A tyrosine on one of the target's helices stood at the binding site, among hydrophobic side chains and several acidic ones. The target was a Spo0A C-terminal domain-containing protein from Bacillota, related to sporulation initiation factors, and the binder was a nanobody. All structures and outcomes here came from computation, and none from experiment.

Target sequence: MQTMELNRTDDPGLMEYVTEFMLDMGVPAHLKGYHYLRTAILMAGKDMEVVGSVTKLLYPEIAKLFKTTEQKVERAIRNAIEVSWVRGNADTFEDLFGYSFLTGNTRPTNSEYIAQIADRIRLEMA

Starting nanobody: QVQLQESGGGLVQPGGSLRLSCAASGFTISLYTMGWFRQAPGKEREFVAASGRSGGGPNYADSVKGRFTISTDNAKNTVYLQMNSLNSGDTAVYYCAAIYKLLPRVEKESLYKYWGQGTQVTVSS

The predicted pose of the binder on its target:
Amino acid sequence: MQTMELNRTDDPGLMEYVTEFMLDMGVPAHLKGYHYLRTAILMAGKDMEVVGSVTKLLYPEIAKLFKTTEQKVERAIRNAIEVSWVRGNADTFEDLFGYSFLTGNTRPTNSEYIAQIADRIRLEMA
Amino acid sequence: QVQLQESGGGLVQPGGSLRLSCAASGFTISLYTMGWFRQAPGKEREFVAASGRSGGGPNYADSVKGRFTISTDNAKNTVYLQMNSLNSGDTAVYYCAAIYKLLPRVEKESLYKYWGQGTQVTVSS
Repeated sequence: MQTMELNRTDDPGLMEYVTEFMLDMGVPAHLKGYHYLRTAILMAGKDMEVVGSVTKLLYPEIAKLFKTTEQKVERAIRNAIEVSWVRGNADTFEDLFGYSFLTGNTRPTNSEYIAQIADRIRLEMA
Repeated sequence: QVQLQESGGGLVQPGGSLRLSCAASGFTISLYTMGWFRQAPGKEREFVAASGRSGGGPNYADSVKGRFTISTDNAKNTVYLQMNSLNSGDTAVYYCAAIYKLLPRVEKESLYKYWGQGTQVTVSS
């Protein structure tokens, strides 16, 4: 990863960084969707094309990795995002998704949630 | 165990200079935006400076622009605040803090994840 530096000494790598961020966003670590969502964010951070068609590009790869179905992946990610939306830090959500998104009183879709975080990773950690 | 430890505070005359250091352990500062906040007695804590993001250079509060310079040393996992042309309005406890690099609102203290204990800076003749 030319644009993302992973520290091999005492600091967490990109996976550990994304993990801590997801926990701070209120994604419960015990949910299956937590693991799928983390994987989705990391895949999208390397290749944003996967969020352009999550059903054709993202969910199939995650389903293969976790030996499950695409429908189960989608549902588990949606559930994790729903919990994150309810339990997460409102200021962090405002910073990520903007005030107008929050005032719309609409939870982000799977692709919107994944894409926003992945885009920030690419922009700020490149 | 995450820790931010400020040092370099003290007493300085008006017009003088001081350099604050903040050593981080338990995380890599390169994955974070490092910031400085300050709190004068009886006042709310306020933003001072934040390290540069990949889209641009450091951010500064208007009251310190041109006088203060934030810098980082990734090899030492340390952030610095060079303070020049100090005046009595700069007297405060200075706090080092870290925010996820992916969060662009670096002036908002409620978004900062890690905080130091603070170091006192006193500007008096």

Numbering runs sequentially along each chain, without an antibody scheme. That tyrosine, the target's Tyr17, met the nanobody's Leu31 and Tyr32 from CDR1, and Tyr100, Lys101 and Leu102 from CDR3. The rest of CDR3 extended over the target's Phe21 toward Asp91 and Asp95, while CDR2 reached its Glu124. Each mutant was compared with the parent, the best design up to that point.

## Mutant 1

G26Y/Y32P/R105N was predicted to impair binding severely, and no reliable pose emerged. In the parent, Tyr32 had lain against the target's Tyr17 and hydrogen-bonded to its Glu20, Arg105 had formed a salt bridge with its Glu94, and Gly26 had made no steady contact. Proline may have both removed contacts and distorted CDR1, but the three effects could not be separated.

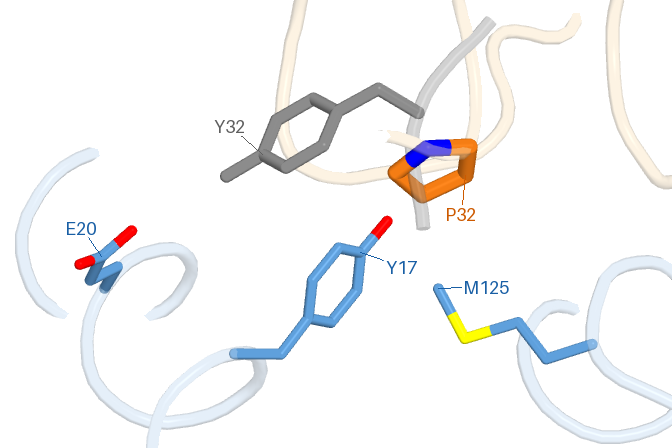
Y32P laid onto the parent's pose near Tyr17 and Glu20, with the old side chain gray, the new one orange and target residues blue. In every panel, a dashed line is a polar contact in that particular model; some don't hold up in repeat predictions, and the text doesn't count them.

## Mutant 2

For K101Y/L111Y, the prediction was a large impairment of binding, with no dependable complex. Lys101 had bonded through its backbone to the target's Tyr17, and Leu111 had rested against the target's Asp91, Thr92 and Asp95. The rings may have been too bulky, and losing lysine also removed a positive charge facing an acidic surface.

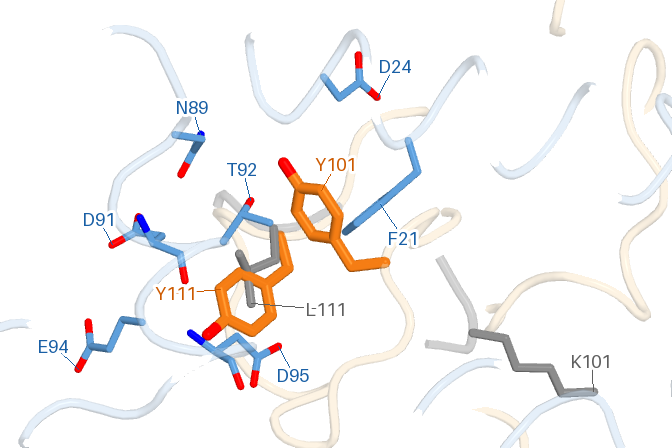
K101Y/L111Y laid onto the parent's pose, with the target's Phe21, Asp91, Thr92 and Asp95.

## Mutant 3

L31Y/I99L was predicted to improve binding and became the parent. Leu31 had touched only the target's Tyr17. Tyr31 kept that contact and its backbone hydrogen bond, reached the target's Gly13 and Met125, and hydrogen-bonded to its Asp11. Leu102 gained a backbone bond to the same target tyrosine, though Arg105 lost its salt bridge. Position 99 made no steady contact before or after, so the wider reach of Tyr31 was the likelier cause.

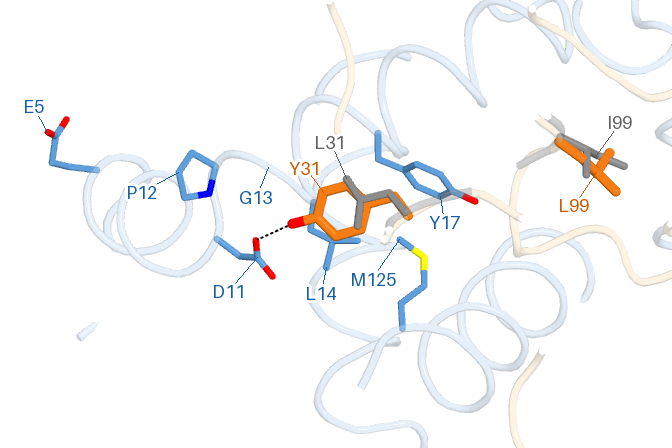
L31Y/I99L with the target's Asp11, Gly13, Tyr17 and Met125.

## Mutant 4

Predicted binding was greatly impaired by L102G/L103F, which could not be placed with confidence. The two CDR3 leucines had covered a hydrophobic patch on the target, Leu102 against Tyr17, Phe21 and Arg120, and Leu103 against Phe21, Thr92, Asp95 and Leu96. Glycine presumably left a gap, while phenylalanine may have crowded the neighboring space.

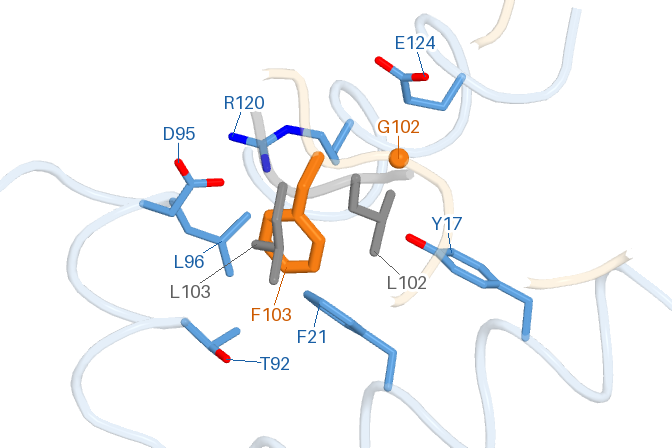
L102G/L103F with the target's Tyr17, Phe21, Leu96 and Arg120.

## Mutant 5

Y100E/L102V was predicted to impair binding badly and yielded no trustworthy pose. Tyr100 had stretched across the target's Tyr17, Glu20, Phe21 and Asp24, hydrogen-bonding to the Glu20 backbone and to Asp24. Glutamate there would risk charge repulsion, and valine would have less reach than Leu102.

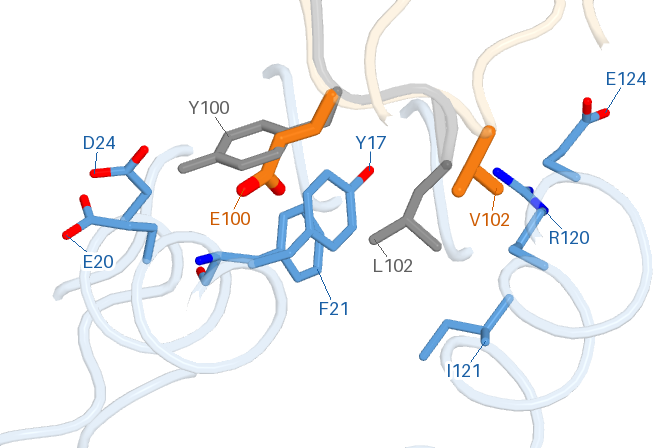
Y100E/L102V laid onto the parent's pose, with the target's Glu20, Phe21 and Asp24.

## Mutant 6

With Y100R/L102G, binding was again predicted to be heavily impaired, and the pose was unresolved. Arginine could in principle complement the target's Glu20 and Asp24, but it lacked the aromatic ring of Tyr100. Glycine also removed the Leu102 side chain, so arginine was not tested on its own.

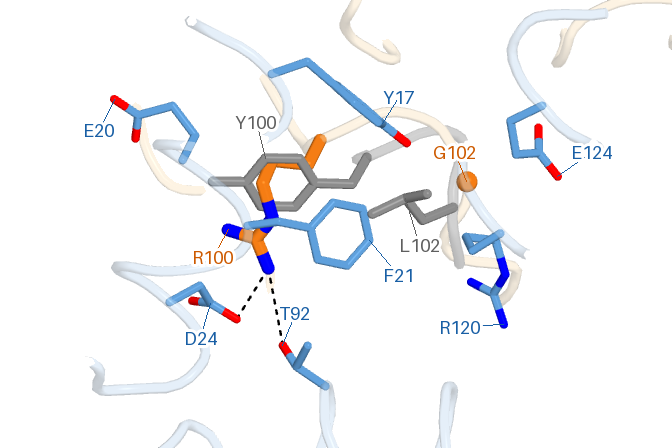
Y100R/L102G with the target's Tyr17, Glu20, Phe21 and Asp24.

## Mutant 7

R105H/L111I left predicted binding essentially unchanged, and the parent was kept. His105 added hydrogen bonds to the target's Asp95, which Arg105 had only rested against. Ile111 retained the target's Asp91 and Asp95 but lost Thr92, and the nanobody's Lys108 moved its salt bridge from Asp91 to Asp95. Small gains and losses may have cancelled.

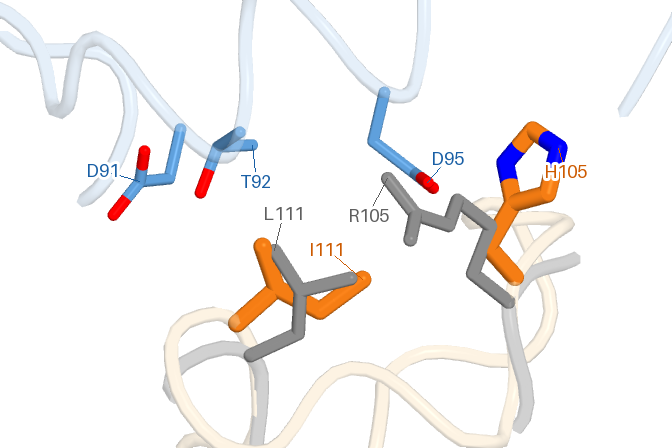
R105H/L111I with the target's Asp91, Thr92 and Asp95.

## Mutant 8

A large predicted impairment of binding followed Y31V/S110K. Val31 touched only the target's Tyr17, giving up the hydrogen bonds and wider coverage of Tyr31. Lys110 replaced serine's hydrogen bond to the target's Asp91 with a salt bridge, but Lys108 lost its own. The salt bridge thus merely changed hands while CDR1 lost contact, which plausibly explained the drop.

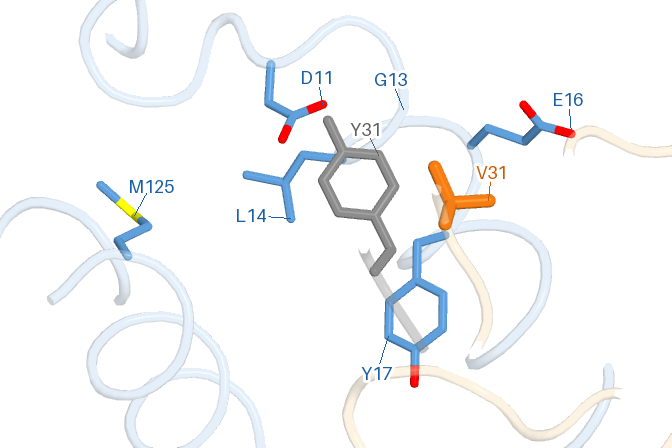
Y31V with the target's Asp11, Gly13, Tyr17 and Met125.

## Mutant 9

Y100R/K101L was predicted to impair binding sharply, with no credible pose. The Tyr100 ring was gone, and leucine replaced a lysine that had lain against the target's Glu124. Leu102 was intact this time, so keeping it was not enough to offset these changes.

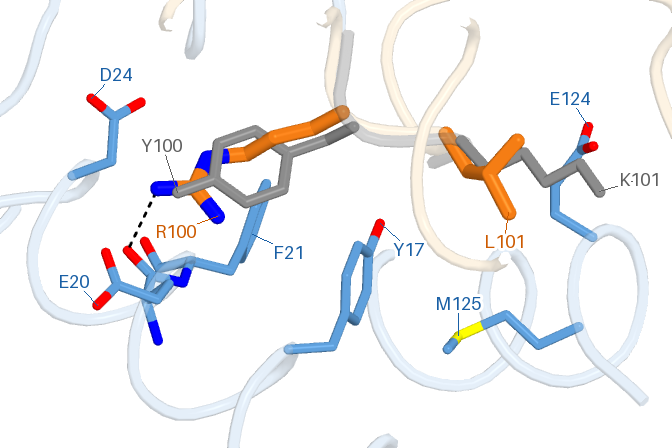
Y100R/K101L with the target's Tyr17, Phe21, Asp24 and Glu124.

## Mutant 10

L103G/P104T was predicted to impair binding substantially. Gly103 only grazed the target's Asp95 and Arg120, abandoning leucine's contacts with Phe21, Thr92 and Leu96. Thr104 hydrogen-bonded to the target's Asp95, where proline had simply nestled, but Tyr31 and Tyr100 each lost a hydrogen bond. The new polar contacts apparently could not make up for the uncovered hydrophobic surface.

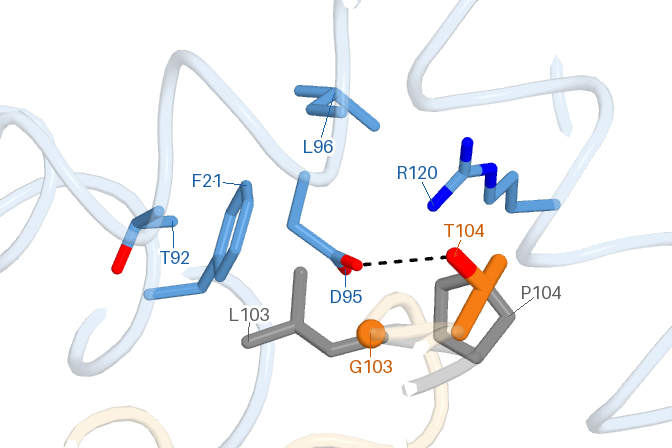
L103G/P104T with the target's Phe21, Thr92, Asp95 and Leu96.

## Mutant 11

Y100N/L103V/S110R brought a severe predicted impairment of binding and no settled pose. Asparagine and valine shortened two side chains that had covered the target's Phe21, a likely cost. Arginine replaced the serine bonded to the target's Asp91, and its own effect was unknown.

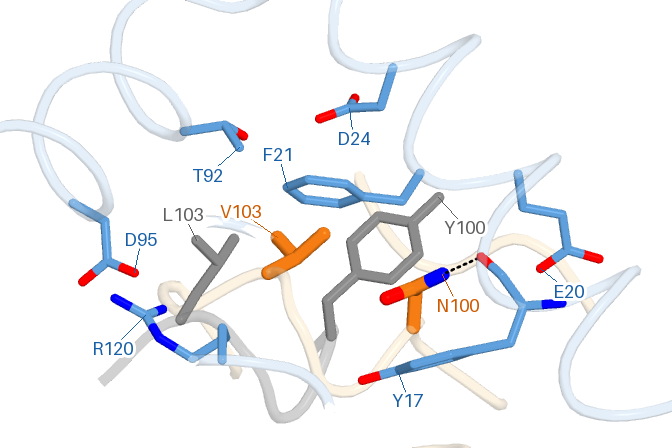
Y100N/L103V with the target's Tyr17, Phe21, Thr92 and Asp95.

## Mutant 12

Binding was predicted to be strongly impaired by Y31W/Y32L/L102V, for which no reliable complex formed. All three original side chains had touched the target's Tyr17. Enlarging one, removing the ring of another and shortening the third may have spoiled the fit around it.

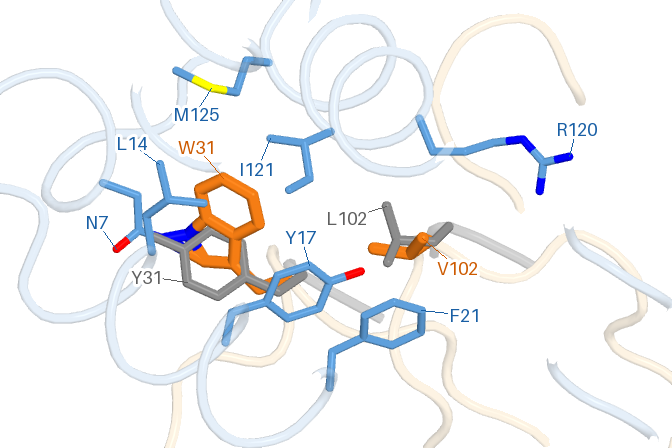
Y31W/L102V with the target's Tyr17, Phe21 and Met125.

## Mutant 13

Y31I/L102F was predicted to impair binding greatly, leaving the pose uncertain. Isoleucine could not supply the hydroxyl with which Tyr31 had reached the target's Asp11. Phenylalanine kept position 102 hydrophobic but may have fitted poorly among the target's Tyr17, Phe21 and Arg120. Smaller and larger replacements for Leu102 had now both fared poorly, always alongside other mutations.

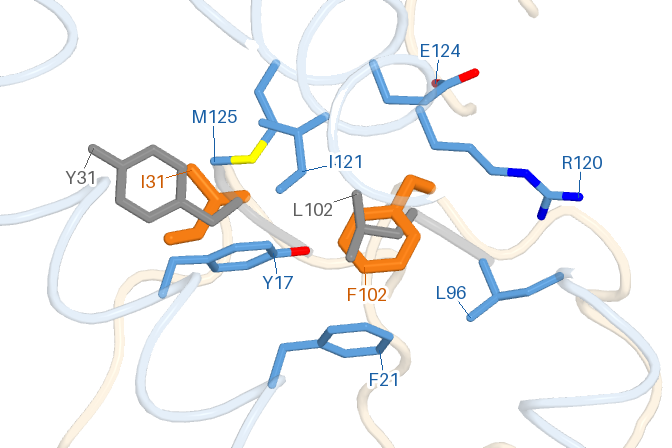
Y31I/L102F with the target's Tyr17, Phe21 and Arg120.

## Mutant 14

For K101T/L111F, binding was predicted to be markedly impaired. Both new residues kept their predecessors' contacts: Thr101 with the target's Tyr17 and Glu124, and Phe111 with its Asp91, Thr92 and Asp95. Elsewhere, Tyr31 traded its backbone bond to the target's Tyr17 for contacts with Leu14, and CDR2 lost some packing. The contacts did not readily explain so large a drop.

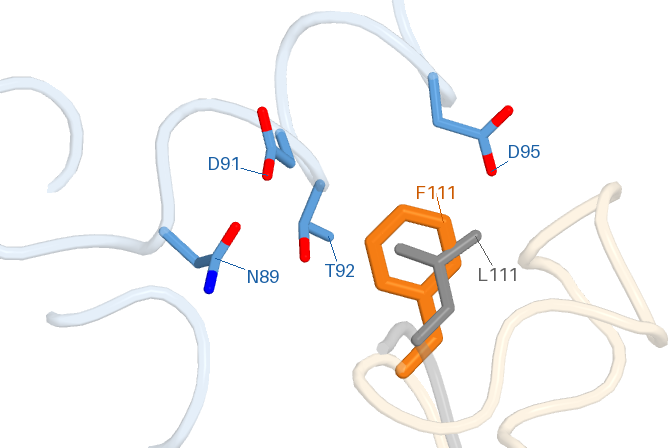
L111F with the target's Asp91, Thr92 and Asp95.

## Mutant 15

K101R/P104T/E107R was predicted to improve binding and was carried forward. Arg101 kept lysine's contacts and added a hydrogen bond to the backbone of the target's Glu124. Thr104 hydrogen-bonded to the target's Asp95, and Arg105 regained its salt bridge with Glu94. Position 107 made no steady contact either way, although its new positive charge may have suited the acidic target. No single mutation could be credited, but the return of P104T pointed to L103G as the main problem in mutant 10.

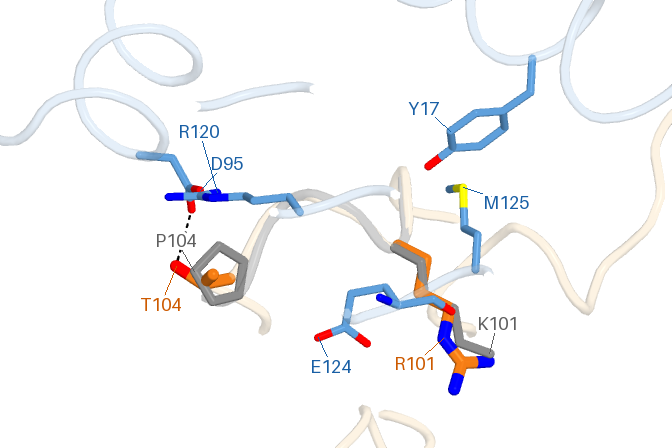
K101R/P104T with the target's Tyr17, Asp95 and Glu124.

## Mutant 16

R101P/L103F was predicted to impair binding severely and gave no convincing pose. Proline lacks a backbone NH and could have disrupted the bond to the target's Tyr17, besides removing arginine's reach to Glu124. Phenylalanine again displaced Leu103 from beside the target's Phe21 and Leu96, where it may have been too large.

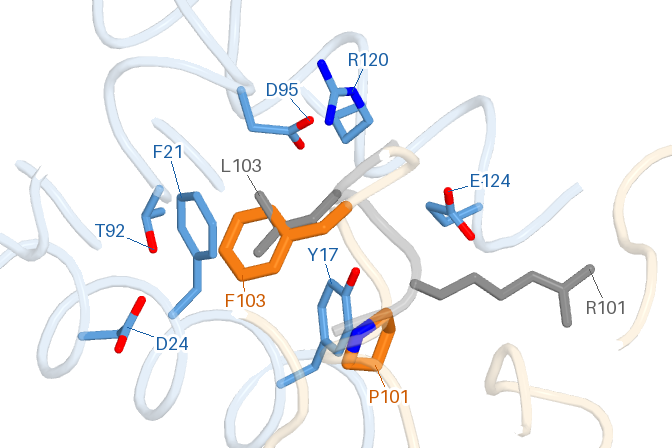
R101P/L103F with the target's Tyr17, Phe21, Asp95 and Glu124.

## Mutant 17

With T104W/R105N, binding was predicted to improve, and this mutant became the parent. Trp104 kept the backbone bond to the target's Asp95 and gave up threonine's side-chain bond. Its indole lay against the target's Arg120 and Leu123 and hydrogen-bonded to Glu124, while Leu102 gained the target's Ile121 and Met125. Asn105 kept only its backbone bond to Asp95, so the added coverage of the target's C-terminal helix probably outweighed the lost Glu94 salt bridge.

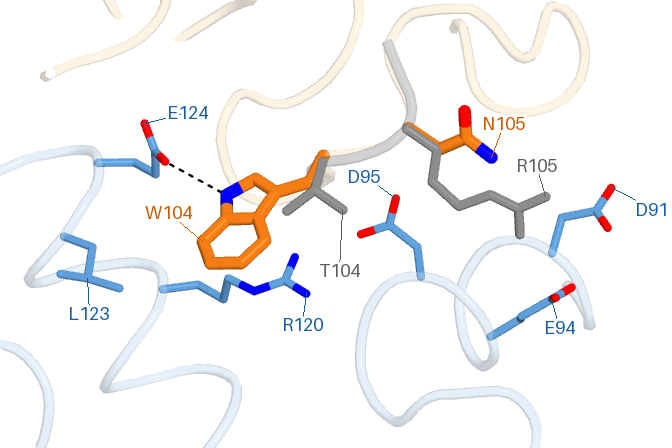
T104W/R105N with the target's Asp95, Arg120, Leu123 and Glu124.

## Mutant 18

S110T/L111W was predicted to impair binding by a wide margin, so the parent stayed. Thr110 lost serine's hydrogen bond to the target's Asp91. Trp111 touched the target's Asp91 and Asp95 but no longer Thr92, and Lys108 stopped resting against Asp91. The extra bulk may have pushed this end of CDR3 out of place.

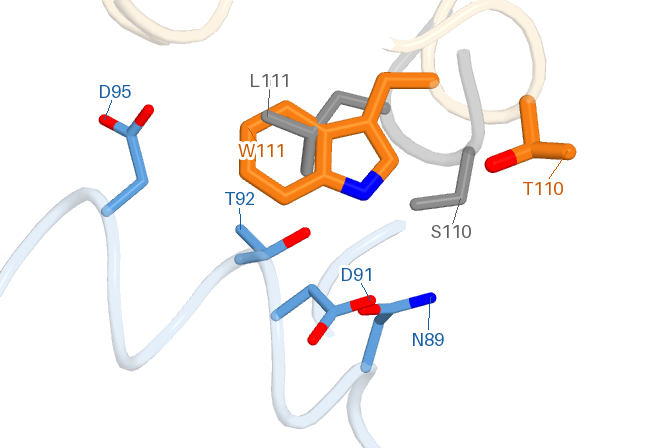
S110T/L111W with the target's Asp91, Thr92 and Asp95.

## The final design

Mutant 17 was the best overall, with a confidently modelled interface and far better predicted binding than the start. It carried L31Y/I99L/K101R/P104W/R105N/E107R.

Final nanobody: QVQLQESGGGLVQPGGSLRLSCAASGFTISYYTMGWFRQAPGKEREFVAASGRSGGGPNYADSVKGRFTISTDNAKNTVYLQMNSLNSGDTAVYYCAALYRLLWNVRKESLYKYWGQGTQVTVSS

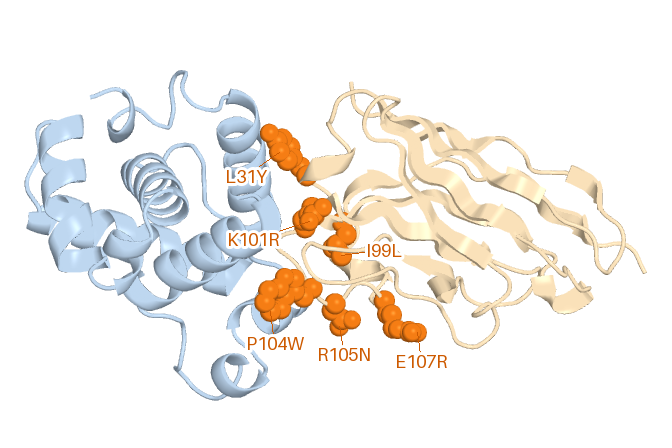
The final complex, with the target pale blue, the nanobody pale orange and the side chains that differ from the start as orange spheres.

## What the target wants

The predictions favored close coverage of the target's Tyr17 and Phe21 by the nanobody's Tyr100, Leu102 and Leu103. Tyrosine at 100 combined a ring with hydrogen bonds to the target's Glu20 and Asp24, and the leucines appeared well sized for the hydrophobic patch. Tyrosines at 31 and 32 completed the cover of the target's Tyr17, and tryptophan at 104 extended the interface to its Arg120 and Leu123.

Around this core, the models favored positive charges and hydrogen-bond donors. The nanobody's Arg53 and Arg101 paired with the target's Glu124, Lys113 with Asp24, and Lys108 and Ser110 with Asp91. Position 105 accepted arginine, histidine or asparagine, each able to bond through its backbone to the target's Asp95. Position 111 did best with leucine or isoleucine.

The predictions disfavored replacing Tyr100, shrinking or enlarging Leu102 or Leu103, proline at 32 or 101, uncharged residues at 101, and aromatic rings at 111. Because mutations always came in groups, these preferences remained inferences from the combinations tried.